Minibinder variants against an HTH merR-type domain-containing protein

The target is an HTH merR-type domain-containing protein, with the sequence: MKIHVLAQKTGLNPPTIRYYEKEGLLDRRHVERRDNNYREYTEEAVEHLLLIKRVQAAGFTIREIKVILKEEDGNKLELSRAVEFLRKKMKEMDRRKRELEQSQSLLARMLNNKLALLEKKGTEDGNSSK

The starting minibinder is: GGNSEIDLSTDDIKIPEEILEFLKELTKEYFDRDAEIEVLGKTLRFVVDGKVFEIDLAKIFAKARNKDEFFMKLAERMVNEVRKHVKEIEARQ

Folding the sequences together gives this model.
Amino acid sequence: MKIHVLAQKTGLNPPTIRYYEKEGLLDRRHVERRDNNYREYTEEAVEHLLLIKRVQAAGFTIREIKVILKEEDGNKLELSRAVEFLRKKMKEMDRRKRELEQSQSLLARMLNNKLALLEKKGTEDGNSSK
Amino acid sequence: GGNSEIDLSTDDIKIPEEILEFLKELTKEYFDRDAEIEVLGKTLRFVVDGKVFEIDLAKIFAKARNKDEFFMKLAERMVNEVRKHVKEIEARQ
Repeated sequence: MKIHVLAQKTGLNPPTIRYYEKEGLLDRRHVERRDNNYREYTEEAVEHLLLIKRVQAAGFTIREIKVILKEEDGNKLELSRAVEFLRKKMKEMDRRKRELEQSQSLLARMLNNKLALLEKKGTEDGNSSK
Repeated sequence: GGNSEIDLSTDDIKIPEEILEFLKELTKEYFDRDAEIEVLGKTLRFVVDGKVFEIDLAKIFAKARNKDEFFMKLAERMVNEVRKHVKEIEARQ
């Protein structure tokens, strides 16, 4: 597929896709360069880019993504570094999730209070609290 | 690679030569145009079809969370400027 179709399927801008390619995140499974500098992208590229997009949104750098996506060829030190990055990011994501849950609980309480006031419209008892 | 974080300093913004070449490649690929690019302090200045364009790098830097996001936003902004320019030329024909 052409880069514009790939961009539509992934929600990524074409320059961003080309930047990922330049940084070595795509390989022959994802893209083939044609004679006049045209690129043909595969359906496998769609799923691969969606994974990269999600991982980058979680705060991974491209260097970290390259380490995580590097299969079977990593030495023990590189694998240990990838595990450390994953654990750190998961811990950070757990913290953000807890913070978001706390904010949601506050908003839910505020919403319930407003709904209770709406149900009491037209009653004197709702307004007589001292 | 992509392991360097963007310096939060806004004095001068450094664009690696490989990024400048990448921007030129995009312009050639998408629009069949050659771009001459130079970085002047916090401004990226480029020339396409003899017309001068300027991008405020500090504005993009302020919106980017890291170096890669900065370069991706820069590429998007330049491509959009050239696309607008090419459309204007086509509308005159």

Every structure and outcome here comes from a computational prediction, and none is a laboratory measurement.

In trial 1, the binder takes on E18->Q/F22->D, and its engagement with the target is predicted to be severely impaired. In the parent sequence, for now the starting design, both positions lie on helix 1: E18 forms a salt bridge with target K22, and F22 rests against target R18, Y19 and K22. The variant has no reliable placement on the target. A short, charged aspartate probably cannot cover the surface that the phenyl ring does, though glutamine also gives up the charge pairing, and the two effects are not separated.

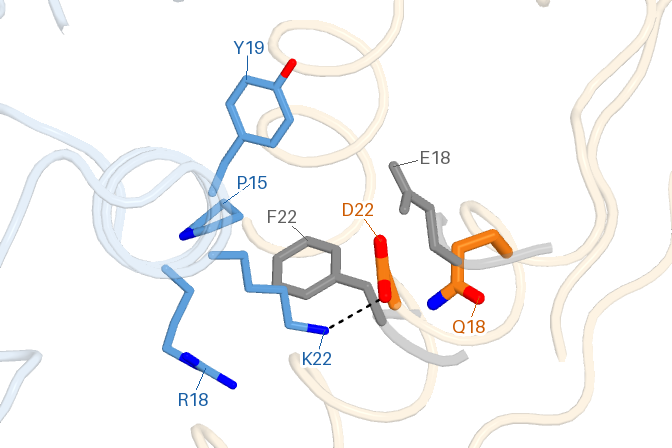
Binder E18->Q/F22->D near target P15, R18, Y19 and K22, with old side chains in gray, new ones in orange and target residues in blue. Only one of the repeated predictions is pictured each time, with dashes for its possible hydrogen bonds; the text counts only contacts that most of the models share.

Trial 2 tests F22->D/E29->V, and the verdict is a large predicted loss. Binder E29, further along helix 1, normally forms salt bridges with target R18 and R39, which valine cannot do. The bound arrangement is again uncertain. F22->D is common to both trials so far and is a plausible cause, but each time a salt-bridging glutamate is removed with it.

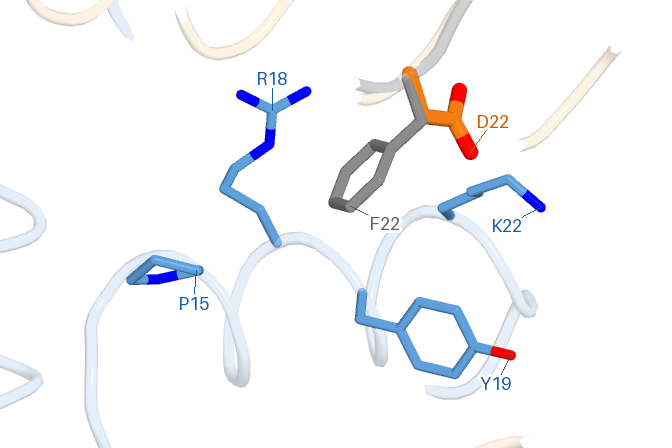
Binder F22->D, overlaid on the parent's pose, beside target P15, R18, Y19 and K22.

The trial 3 variant, N3->Q/M72->F, has far lower predicted affinity than the parent sequence. Binder N3 is a loop residue with no lasting target contact, whereas M72 on helix 3 nestles among target T16, Y19, Y20 and Q56. No dependable complex emerges. The likelier cause is that a rigid ring fits poorly where flexible methionine sits, although that replacement is not tested alone.

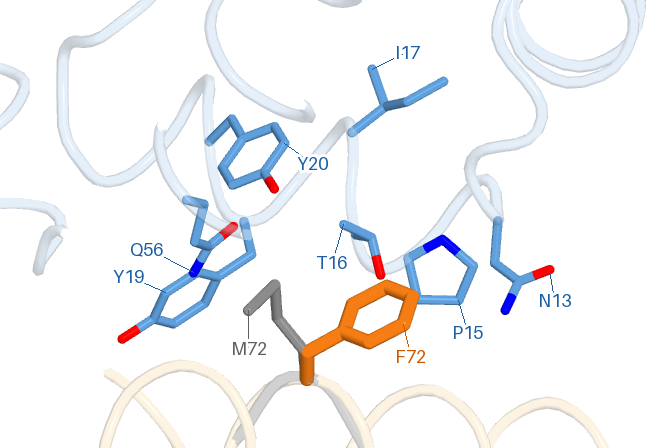
Binder M72->F, overlaid on the parent's pose, among target residues including T16, Y19, Y20 and Q56.

With T10->G/I89->V in trial 4, engagement is expected to be preserved. Binder position 10 is in a loop and position 89 is on helix 3, and neither keeps up contact with the target before or after, which probably explains the tolerance. Neither replacement is carried forward.

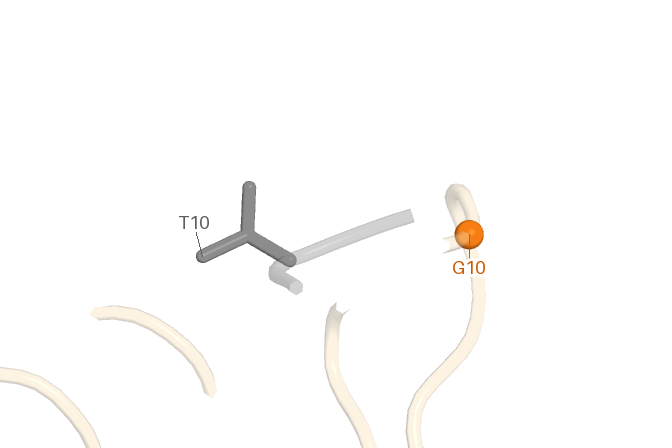
Binder T10->G, with the old binder overlaid on the new pose and no target residue near enough to draw.

Trial 5 makes D68->V alone, for a large computed loss. From helix 3, binder D68 hydrogen-bonds to target Y19 and lies against both that tyrosine and target I62. Valine removes an unfavorable approach to the like-charged target E23, yet the variant finds no convincing binding position. The hydrogen bond, or the shape of aspartate, seems to be worth more than relief from that repulsion.

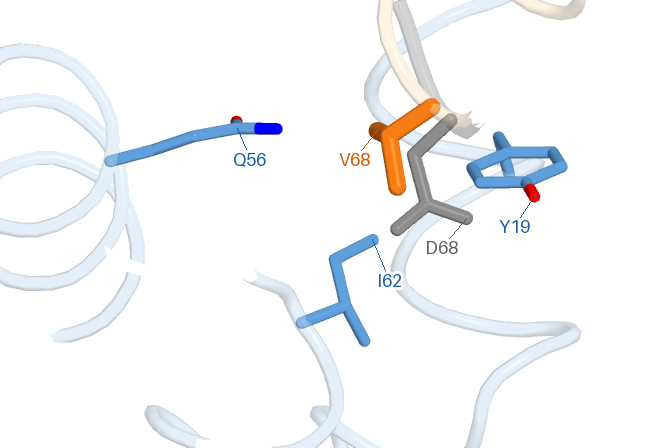
Binder D68->V, overlaid on the parent's pose, near target Y19, Q56 and I62.

For M72->N in trial 6, modelled affinity is far below that of the parent sequence. This single replacement leaves the binder's placement unresolved. Asparagine is shorter and more polar than methionine, so it presumably cannot supply the same nonpolar contact with target Y19 and Y20.

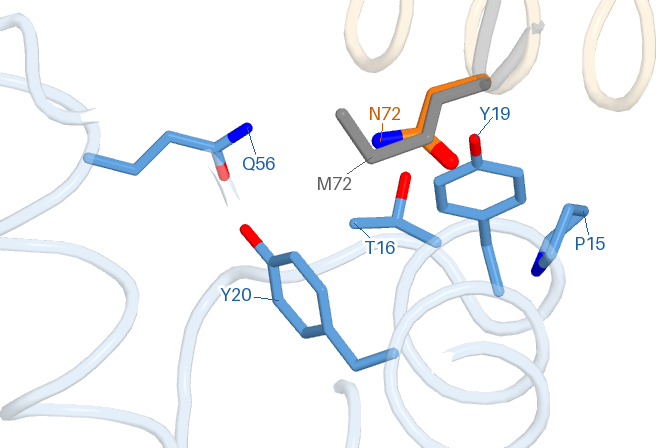
Binder M72->N, overlaid on the parent's pose, near target P15, T16, Y19, Y20 and Q56.

When the binder carries E29->Y/F71->A in trial 7, its engagement is predicted to suffer greatly. The first replacement removes the charge that pairs with target R18 and R39, and the second removes a helix 3 ring that leans on target Y19. There is no trustworthy structure from which to read new contacts, and either change, or both, could be responsible.

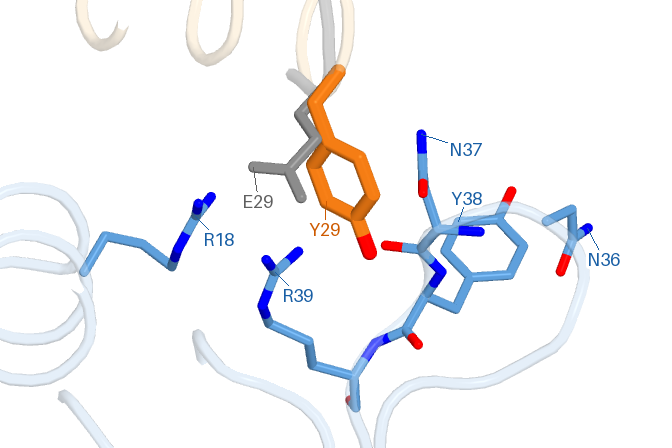
Binder E29->Y, overlaid on the parent's pose, near target R18, N36, N37, Y38 and R39.

Trial 8 combines G2->Q/M72->N, and the prediction is a heavy loss. Binder G2 sits in a loop without persistent target contact, and the variant cannot be placed with confidence. M72->N has a similar effect by itself in trial 6, so losing methionine against the target's tyrosines is probably explanation enough.

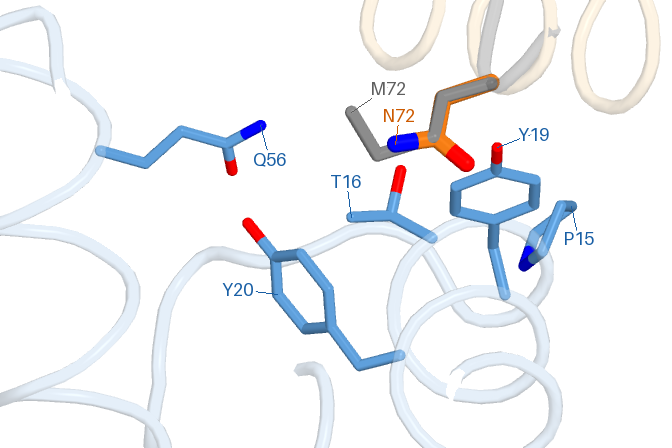
The binder's M72->N replacement, superimposed on the parent's pose, with target P15, T16, Y19, Y20 and Q56.

The trial 9 variant, E76->N, has far higher predicted affinity than the parent sequence. On helix 3, binder E76 touches and hydrogen-bonds to target N13. Asparagine stays against N13, adds contact with target P15 and hydrogen-bonds to target T16 instead. The shorter, neutral amide appears to fit this uncharged patch more closely. E76->N is carried forward into the parent sequence.

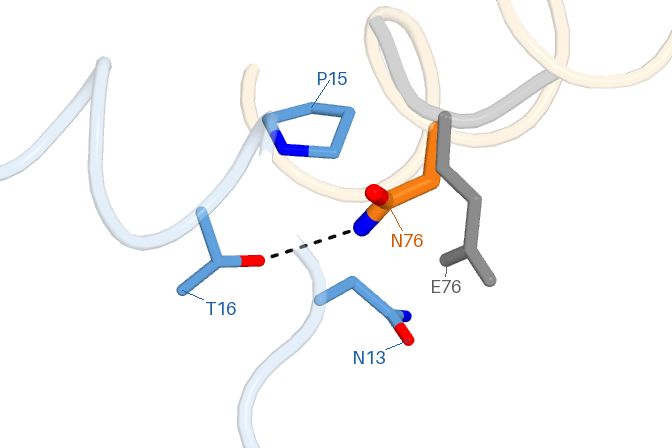
Binder E76->N beside target N13, P15 and T16.

Adding Y30->F/V79->Y in trial 10 is expected to enhance engagement. Binder Y30 on helix 1 contacts target P14 and P15 and hydrogen-bonds to the P14 backbone; phenylalanine gives up that bond and lies against target I3 and P14. On helix 3, binder V79 reaches only target P15, while tyrosine covers P14 as well. Elsewhere, binder M72 loses touch with target T16. Aromatic rings often sit well on prolines, which may explain the gain, but neither replacement can be credited alone. Both join the parent sequence.

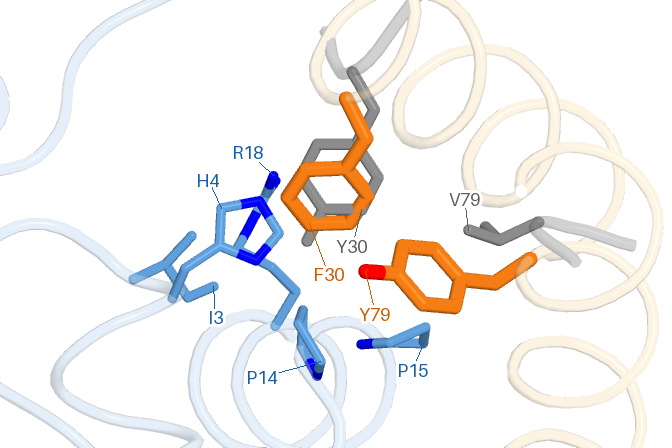
Binder Y30->F/V79->Y near target I3, H4, P14, P15 and R18.

Trial 11 tests M72->V/Y79->W, and the computed verdict is neutral. At binder position 72, valine keeps contact with target Y19 and trades Y20 for T16, while tryptophan at 79 covers the same prolines as tyrosine. Binder R65 gains a hydrogen bond to the backbone of target A57, and binder N76 exchanges its packing against target N13 for a hydrogen bond. Keeping one position aliphatic and the other aromatic seems sufficient. The parent sequence is unchanged.

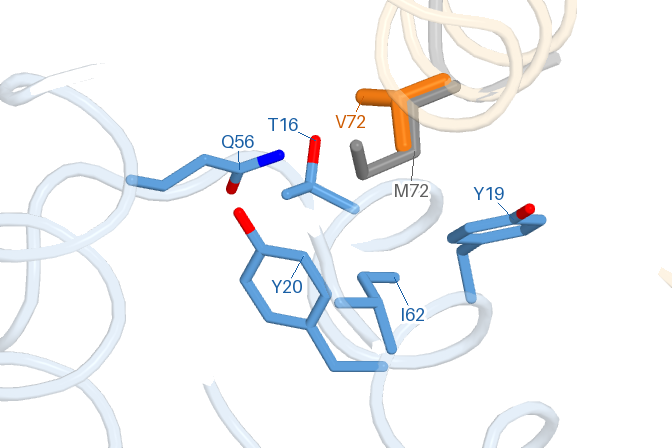
Binder M72->V among target T16, Y19, Y20, Q56 and I62.

For F71->N in trial 12, predicted affinity is similar to that of the parent sequence. Asparagine still touches target Y19, as the binder's phenylalanine does, and adds a hydrogen bond to it. That bond may make up for the smaller nonpolar surface. The parent sequence keeps F71.

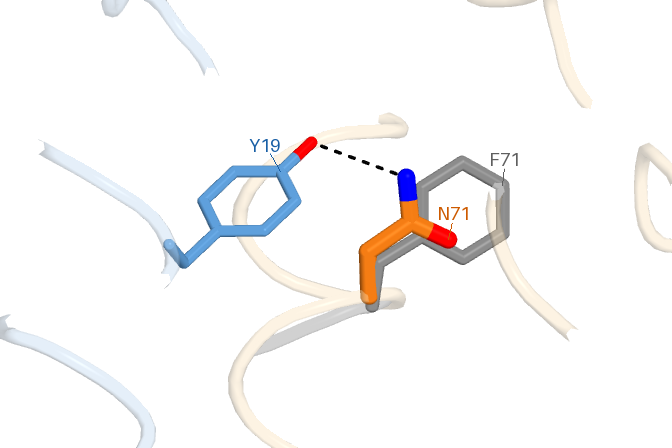
Binder F71->N next to target Y19.

If the binder takes on F30->L, as in trial 13, its modelled engagement is preserved. Leucine holds the contact with target P14 but no longer reaches target I3, and binder N76 picks up a hydrogen bond to target N13. This suggests that a ring at position 30 is dispensable. The replacement is not adopted.

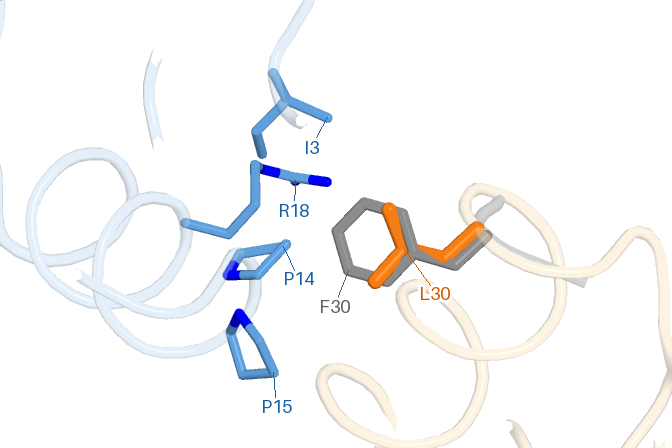
Binder F30->L near target I3, P14, P15 and R18.

Trial 14 makes M72->V by itself, with a neutral predicted result. Valine again contacts target T16 and Y19 rather than Y19 and Y20, and binder N76 gains the hydrogen bond to target N13. A modest aliphatic side chain appears to suit this site better than asparagine or phenylalanine, although those are tested in the starting design, which may be less forgiving. M72 stays.

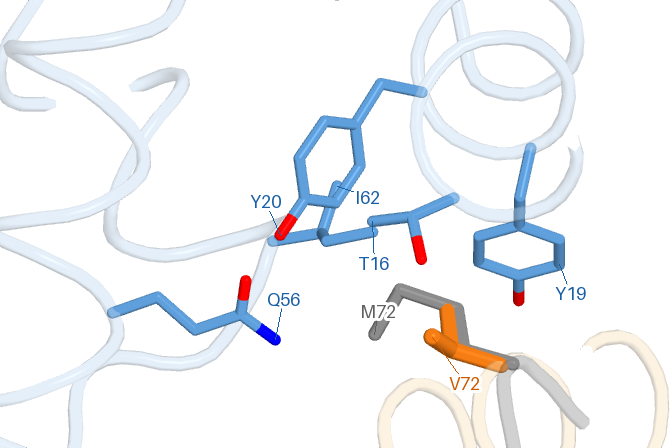
The single binder replacement M72->V with target T16, Y19, Y20, Q56 and I62.

The trial 15 variant, R65->E, roughly matches the parent sequence in computed affinity. From a binder loop, R65 hydrogen-bonds to the backbone of target Q56, whereas glutamate makes no consistent contact. Binder N76 again gains a hydrogen bond to target N13. The loop contact is probably minor, or its loss is offset, and R65 is retained.

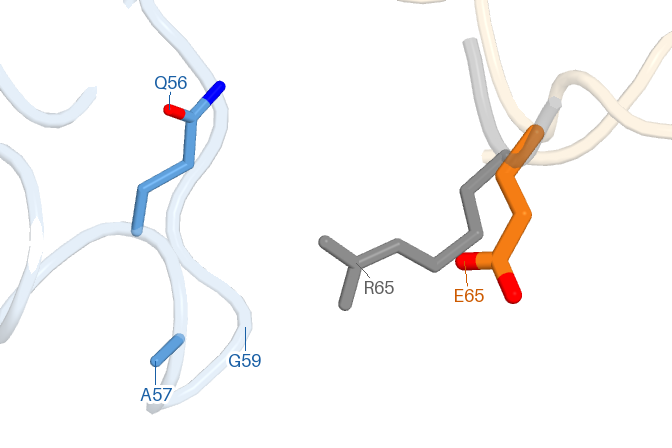
Binder R65->E near target Q56, A57 and G59.

With E18->N in trial 16, engagement is expected to stay about the same. Asparagine only grazes target K22, giving up the salt bridge but also removing a negative charge near target E23, and binder R65 gains a hydrogen bond to the backbone of target A57. These effects may cancel, which also hints that F22->D is the main problem in trial 1. The parent sequence keeps E18.

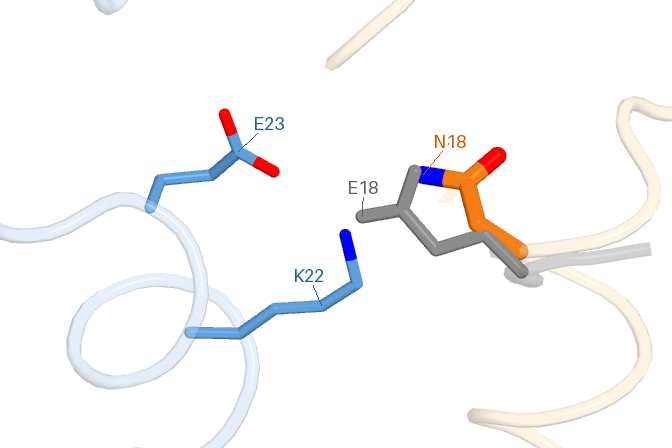
Binder E18->N beside target K22 and E23.

The best design overall comes from trial 10, carries Y30->F/E76->N/V79->Y, and has a confidently predicted interface that ranks far above the start: GGNSEIDLSTDDIKIPEEILEFLKELTKEFFDRDAEIEVLGKTLRFVVDGKVFEIDLAKIFAKARNKDEFFMKLANRMYNEVRKHVKEIEARQ

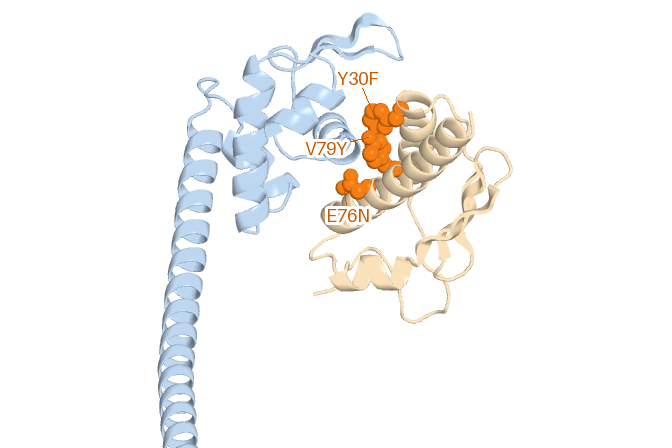
The whole final complex, with the target in pale blue, the binder in pale orange and side chains that differ from the start as orange spheres.

The predictions favor a binder whose helices 1 and 3 cover target P14, P15 and Y19 with nonpolar side chains, supported by short polar ones. The clearest preferences are asparagine at binder position 76, hydrogen-bonding to target T16; aspartate at 68, hydrogen-bonding to target Y19; and methionine at 72, or valine in the improved design. A hydrophobic residue at 30 together with an aromatic at 79 suits the target's prolines. Binder F22 and the E29 salt bridges to target R18 and R39 look worth keeping, though the evidence comes only from paired replacements. Binder E25 and L26 also meet target R18 in the final model but are untested.

Binder positions 18, 65 and 71 each accept the polar replacement tried in the improved design. The predictions disfavor valine at 68, asparagine and probably phenylalanine at 72, glutamate at 76, probably aspartate at 22, and the combination E29->Y/F71->A.